Biochemist: We have a nanobody and its target, a DUF5071 domain-containing protein from Paenibacillaceae.

The target sequence is: MDIKELVPKHKSDFDRINDLKKLSLDQIRPILPDLLEWLQDINWPIAIEVEEILIGFQEELVPHLKNIFNVVDGQWKYFLLYGLIKRLPDEVLVELKEDLERMLYYPTRDEIDEELDDILKKLLQRIM

The starting nanobody is: EVQLVESGGGLVQAGGSLRLSCVASGISIKNHRNAWYRQPPGNERDWVATIFRGTINYADSVKGRFTVSRDNAKNTLYLQMNSLEPEDTATYYCWDYNDYIWGQGTLVTVSS

Numbering is sequential along each chain, with no antibody scheme. How does this design sit?

Structural biologist: It has no reliable placement on the target, so there are no contacts to name. All structures and binding effects here are computed, and nothing has been measured.

Biochemist: The first step makes N31D and R33K in CDR1, with F52Y and Y58T in CDR2.

Structural biologist: Predicted affinity decreases. The variant also lacks a settled position, so contacts cannot say why.

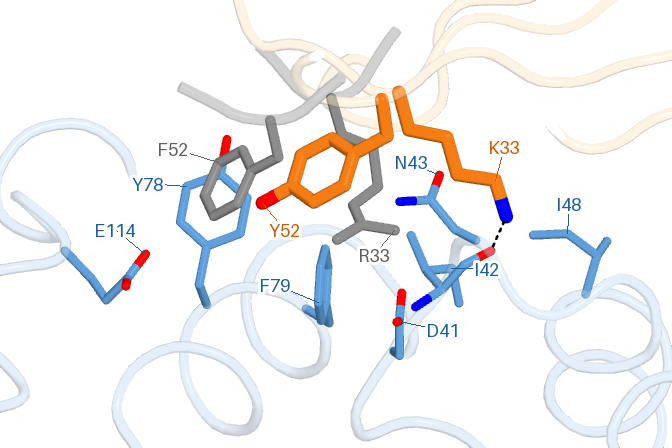
Binder replacements R33K and F52Y near target I42, Y78 and F79, with old side chains gray, new ones orange and target residues blue. The close-ups each come from a single predicted structure, whose polar contacts are dashed; only those that persist from model to model count as bonds in the text.

Biochemist: What about Y97R alone, in CDR3?

Structural biologist: It is predicted to bind worse. Trading the ring for a positive charge leaves the placement uncertain.

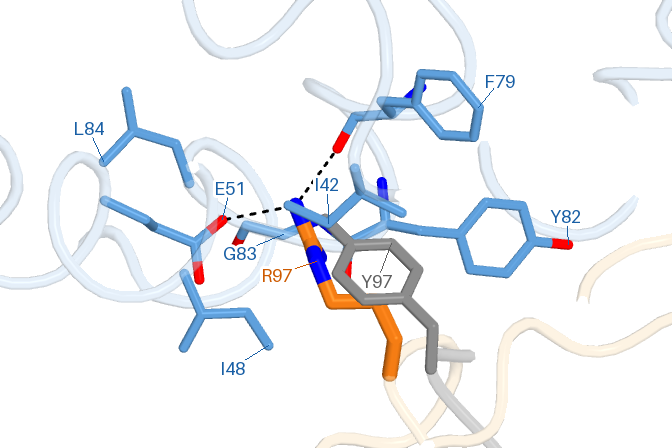
Binder Y97R near target E51, F79 and Y82.

Biochemist: And a larger ring there, Y97W?

Structural biologist: Predicted affinity is about the same, so the starting design remains the current lead. The tryptophan does find a place against target I42, Y78, F79, Y82 and G83, suggesting that this largely nonpolar patch accommodates a broad ring.

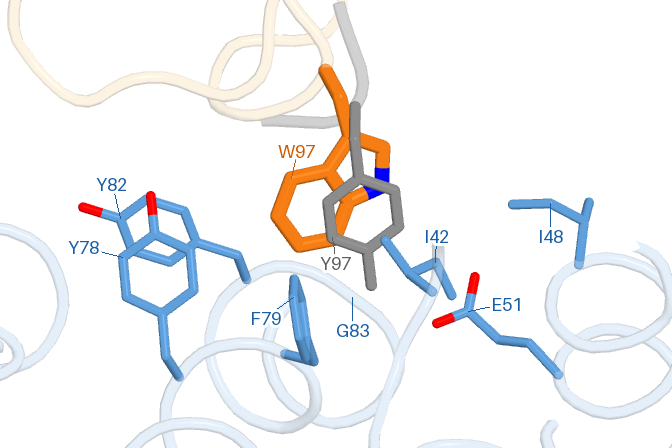
Binder Y97W with target I42, Y78, F79 and Y82.

Biochemist: Suppose R53K and Y58S in CDR2 accompany Y97R and N98D in CDR3.

Structural biologist: That underperforms in silico. No dependable binding mode emerges to explain it, though Y97R is also unfavorable alone.

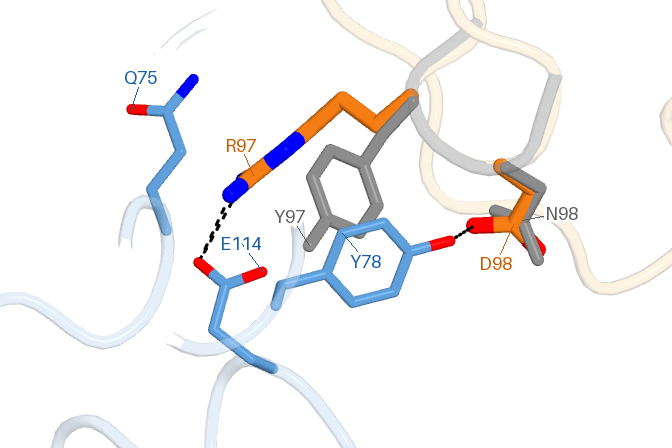
Binder Y97R and N98D near target Q75, Y78 and E114, with the old binder laid onto the new pose.

Biochemist: How do H32M in CDR1 and F52W in CDR2 fare?

Structural biologist: The pair is inferior by the score. Its position stays unresolved, and neither replacement can be singled out.

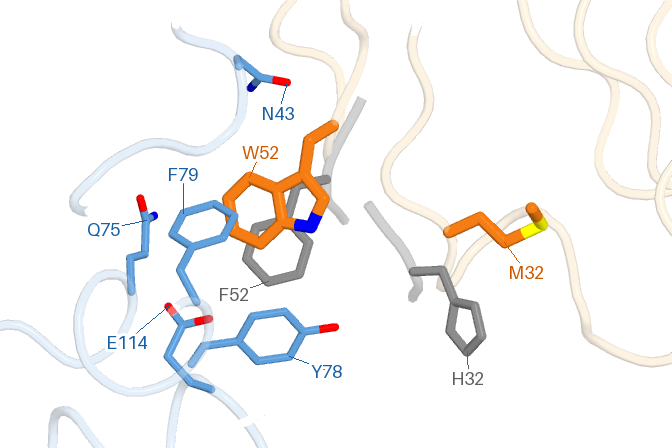
Binder F52W and H32M near target Q75, Y78 and F79.

Biochemist: Next is R33F, exchanging a CDR1 charge for a ring.

Structural biologist: Predicted affinity increases greatly, and this becomes the current lead. The nanobody now has a defined position, with its F33 against target I42, W44 and F79. That greasy surface probably suits phenylalanine better than arginine, whose charge is costly to bury.

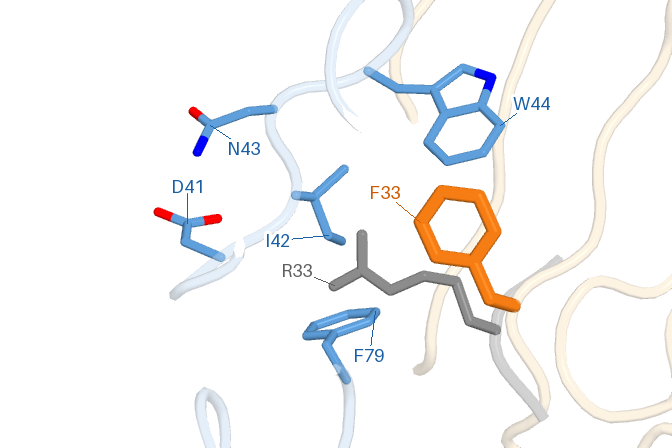
Binder R33F with target I42, W44 and F79.

Biochemist: Now take N31V, R53K, W95Y and Y100R. What do the old residues touch?

Structural biologist: Binder N31 grazes target Y78, and binder R53 forms a salt bridge with target E114. In CDR3, W95 rests on target W44 and I48, while Y100 only brushes target I48 and E52. Predicted affinity hardly moves, and the set is not kept. Binder V31 hydrogen-bonds through its backbone to target Y78, K53 retains the salt bridge, and R100 adds one to target E51, though near the positive target R87. Binder Y95 loses target I48, so gains and losses may cancel.

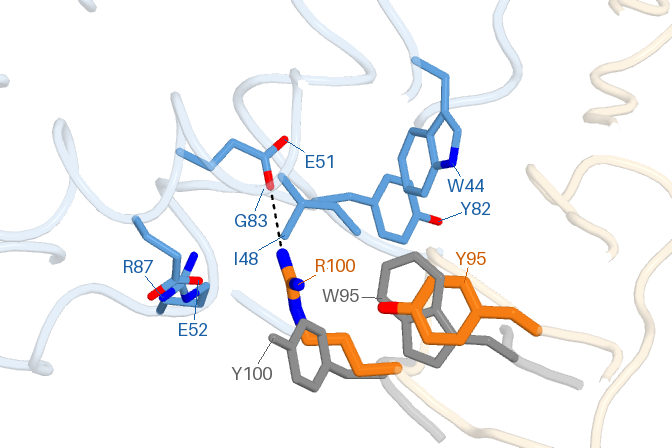
Binder Y100R and W95Y with target W44, I48, E51 and R87.

Biochemist: What of T50E and T55A in CDR2, with Y97F and N98R?

Structural biologist: Binder T50 lies against target W44, and T55 has no lasting partner. Binder Y97 nestles among target W44, E51, F79, Y82 and G83, hydrogen-bonding to E51 and the F79 backbone. Binder N98 rests on target Y82 and hydrogen-bonds to target Y78 and, through its backbone, K86. The variant is predicted to bind far worse, and its placement becomes unreliable. Plausible causes include the lost hydroxyl, an acid beside target W44 and an arginine near target K86.

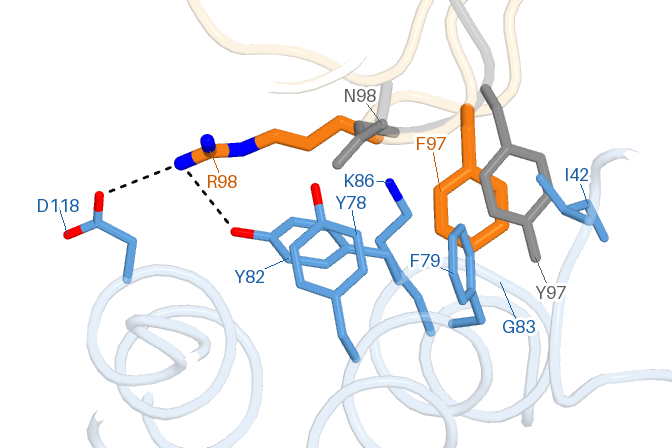
Binder Y97F and N98R near target Y78, F79, Y82 and K86.

Biochemist: And Y97F and N98R with F33G and F52M instead?

Structural biologist: Binder F33 covers target I42, W44 and F79, and binder F52 covers target I42, Y78 and F79. Predicted affinity is far lower, again with no settled position. Removing those rings probably strips away important packing, but the CDR3 pair could also be responsible.

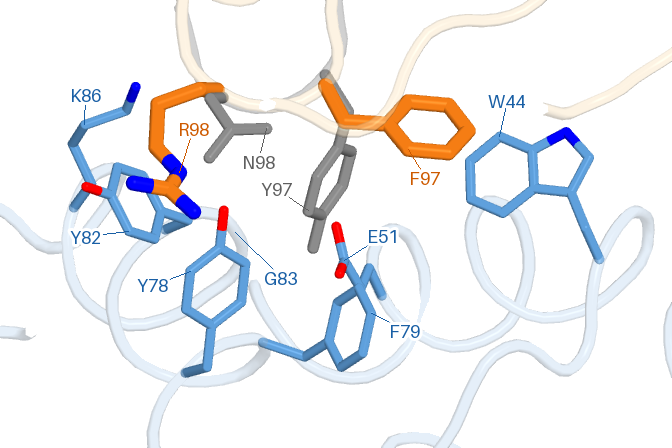
Binder Y97F and N98R near target E51, Y78, Y82 and K86, with the variant laid onto the earlier design's pose.

Biochemist: Consider F33V, G54T, T55S and Y97R.

Structural biologist: Binder G54 and T55 in CDR2 make no steady contact, while F33 and Y97 share the patch around target F79. Predicted affinity decreases. Binder V33 keeps target I42 and F79 but not W44, and S55 hydrogen-bonds to target N43. Binder R97 forms a salt bridge with target E51 but gives up packing on F79, Y82 and G83. The charge pair may not repay the lost ring.

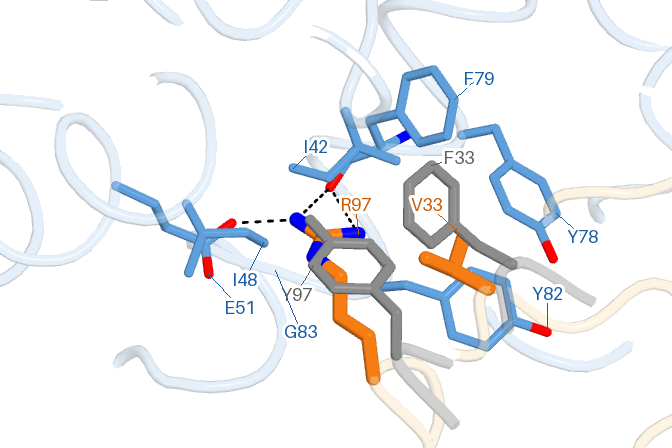
Binder Y97R and F33V with target I42, E51, F79 and Y82.

Biochemist: What happens with Y97W and D99E together?

Structural biologist: Binder Y97 hydrogen-bonds to target E51 and the F79 backbone, while D99, also in CDR3, scarcely reaches target K86 and K122. The pair underperforms badly in silico. Binder E99 forms salt bridges with both lysines, and W97 still bonds to target E51. The bond to the target's F79 backbone goes, as does binder F33's packing on that residue. The bigger ring may disturb its neighbor, but the contacts hardly explain so large a drop.

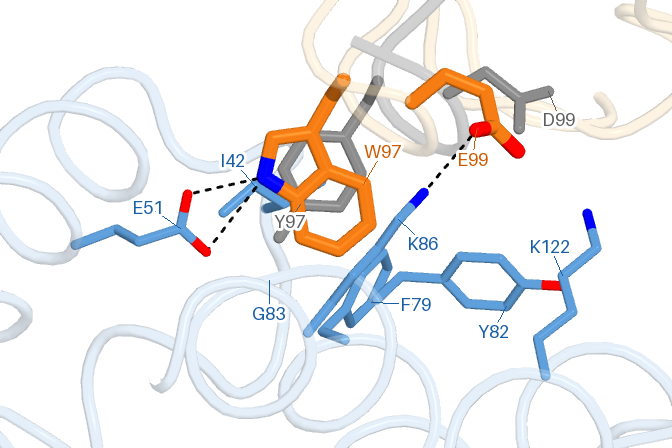
Binder Y97W and D99E with target E51, F79, K86 and K122.

Biochemist: R53N alone replaces the arginine paired with target E114.

Structural biologist: Predicted affinity is lower. The shorter, neutral asparagine finds no steady partner, which suggests the salt bridge is useful.

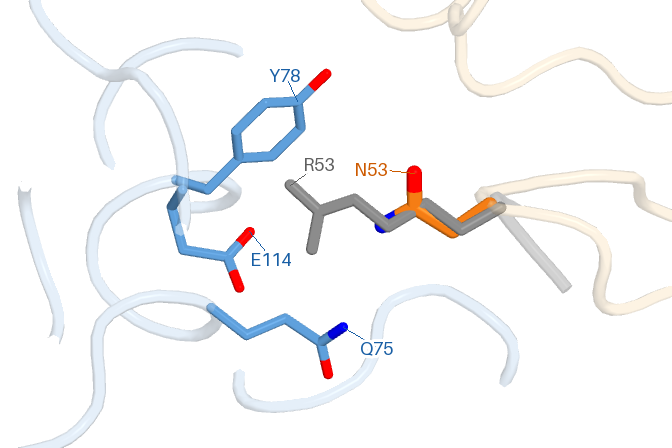
Binder R53N near target Q75, Y78 and E114.

Biochemist: What about F33L with Y100R?

Structural biologist: Binder F33 lies on target I42, W44 and F79, whereas Y100 just skims target I48 and E52. This variant is predicted to bind better and becomes the current lead. Binder L33 keeps target I42 and F79. Binder R100 forms a salt bridge with target E51, hydrogen-bonds to the target's G83 backbone and lies against target R87 despite their like charges. Binder N31, T50 and F52 also pick up contacts. Giving position 100 a charged partner probably helps, although neither replacement is isolated.

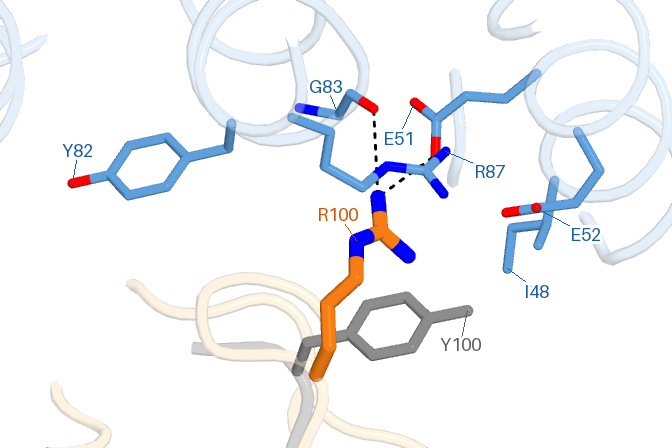
Binder Y100R with target E51, G83 and R87.

Biochemist: From there, how do N31D and Y97F do?

Structural biologist: Binder N31 hydrogen-bonds through its backbone to target Y78, and Y97 bonds to target E51 and the backbones of F79 and G83. The pair is inferior by the score. Binder F97 still fills the nonpolar patch but makes none of those bonds, D31 only grazes target Y78, and binder N57 lets go of target N43 and W44. The missing hydrogen bonds are a likely cause.

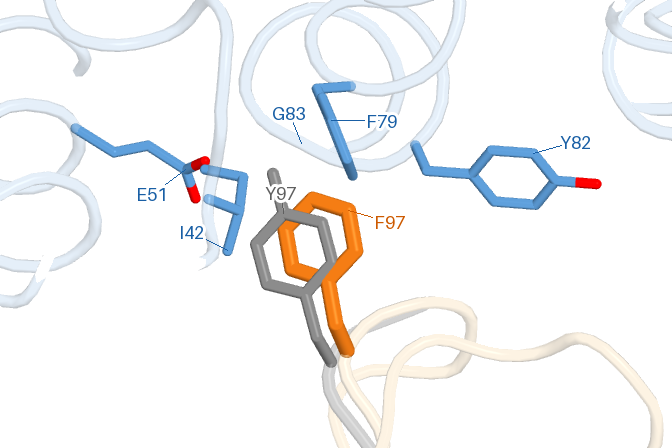
Binder Y97F with target I42, E51, F79 and G83.

Biochemist: Take I51T and I56T in CDR2, together with Y97W and D99E.

Structural biologist: Neither isoleucine has a steady contact. Binder Y97 has the bonds just described, and D99 now pairs with target K86. The variant outperforms the current lead in silico and takes its place. Binder W97 lies against target I42, F79, Y82 and G83 without hydrogen bonds, E99 keeps the salt bridge, and the threonines stay clear of the target.

Since Y97W and D99E fare poorly on the earlier design, context seems to matter. Binder L33 may leave the tryptophan more room, or R100 may satisfy target E51 in tyrosine's place. The threonines could also contribute indirectly.

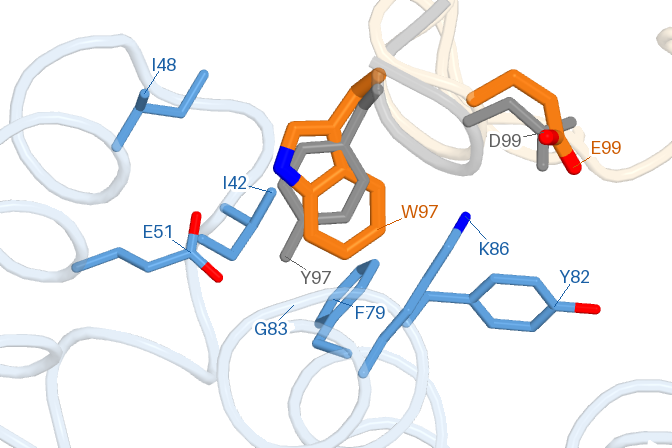
Binder Y97W and D99E with target I42, F79, Y82 and K86.

Biochemist: What follows from N57L in CDR2, with W97V, N98R and E99D?

Structural biologist: Binder N57 hydrogen-bonds to the target's N43 backbone and rests on target W44. Binder W97 covers the nonpolar patch, N98 bonds to target Y78 and K86, and E99 pairs with target K86. Predicted affinity decreases sharply, and no reliable placement survives. Valine is probably too small for the patch. Every variant with N98R loses its footing, but each also changes position 97.

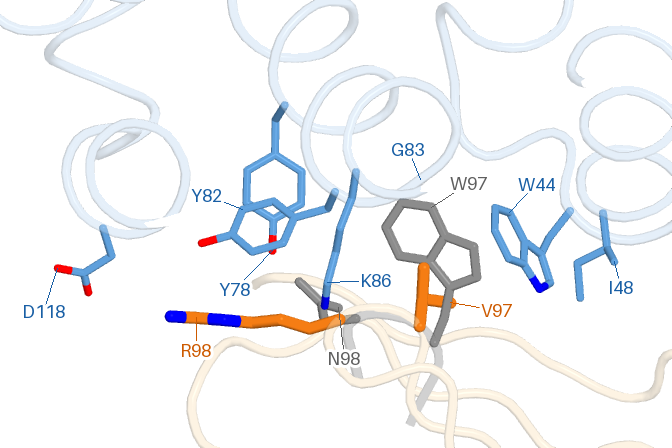
Binder W97V and N98R near target Y78, Y82 and K86.

Biochemist: And E99T with R100I, replacing the partners of target K86 and E51?

Structural biologist: That is predicted to bind far worse. Both salt bridges vanish: binder T99 merely brushes target K86, and I100 rests on target R87. Binder W47 and N57 also lose target W44. Complementary charges seem to matter at this edge, even with target R87 nearby.

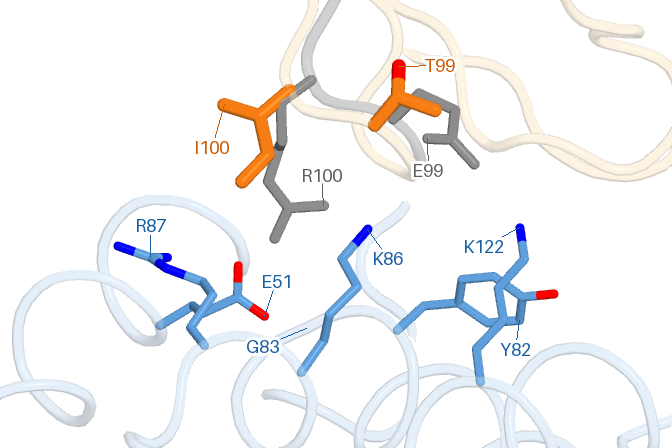
Binder R100I and E99T with target E51, K86 and R87.

Biochemist: How about T50L with R53N?

Structural biologist: Binder T50 touches target N43, and R53 holds target E114 by a salt bridge and a bond to its backbone. Predicted affinity is essentially unchanged, and the pair is not kept. Binder N53 loses its partner, while L50 spreads across target N43, W44, P45 and I48. Since R53N alone is unfavorable on an earlier design, the added packing may offset it.

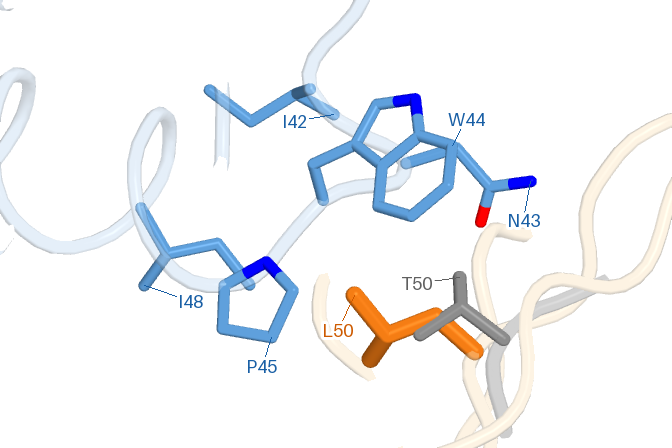
Binder T50L with target N43, W44, P45 and I48.

Biochemist: Which design comes out best overall?

Structural biologist: The one carrying R33L, I51T, I56T, Y97W, D99E and Y100R. It is predicted to bind far better than the start, with a confidently modelled interface.

Its sequence is: EVQLVESGGGLVQAGGSLRLSCVASGISIKNHLNAWYRQPPGNERDWVATTFRGTTNYADSVKGRFTVSRDNAKNTLYLQMNSLEPEDTATYYCWDWNERIWGQGTLVTVSS

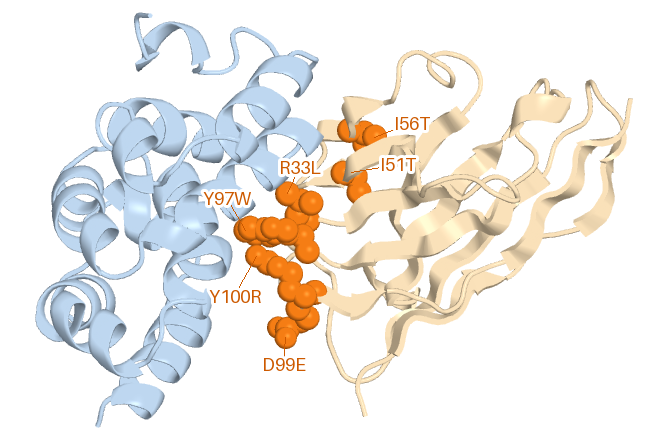
The whole final complex, with the target pale blue, the binder pale orange and side chains that differ from the start as orange spheres.

Biochemist: So what does this target want from a binder?

Structural biologist: The predictions favor a nonpolar center with matched charges around it. Target I42, Y78, F79 and Y82 are best covered by leucine or phenylalanine at binder position 33, phenylalanine at 52, and tyrosine or, depending on its surroundings, tryptophan at 97. Binder W95 and framework W47 extend the packing over target I48, W44 and P45, while binder N31, N57 and N98 supply hydrogen bonds. At the rim, the predictions favor binder R53 facing target E114, an acid at 99 facing target K86, and R100 facing target E51.

They argue against a positive charge at binder position 33 or 97, and against giving up the rim's salt bridges without compensation. Very small residues at 33 or 97, phenylalanine at 97 and arginine at 98 also look unfavorable, though that evidence comes only from combined replacements.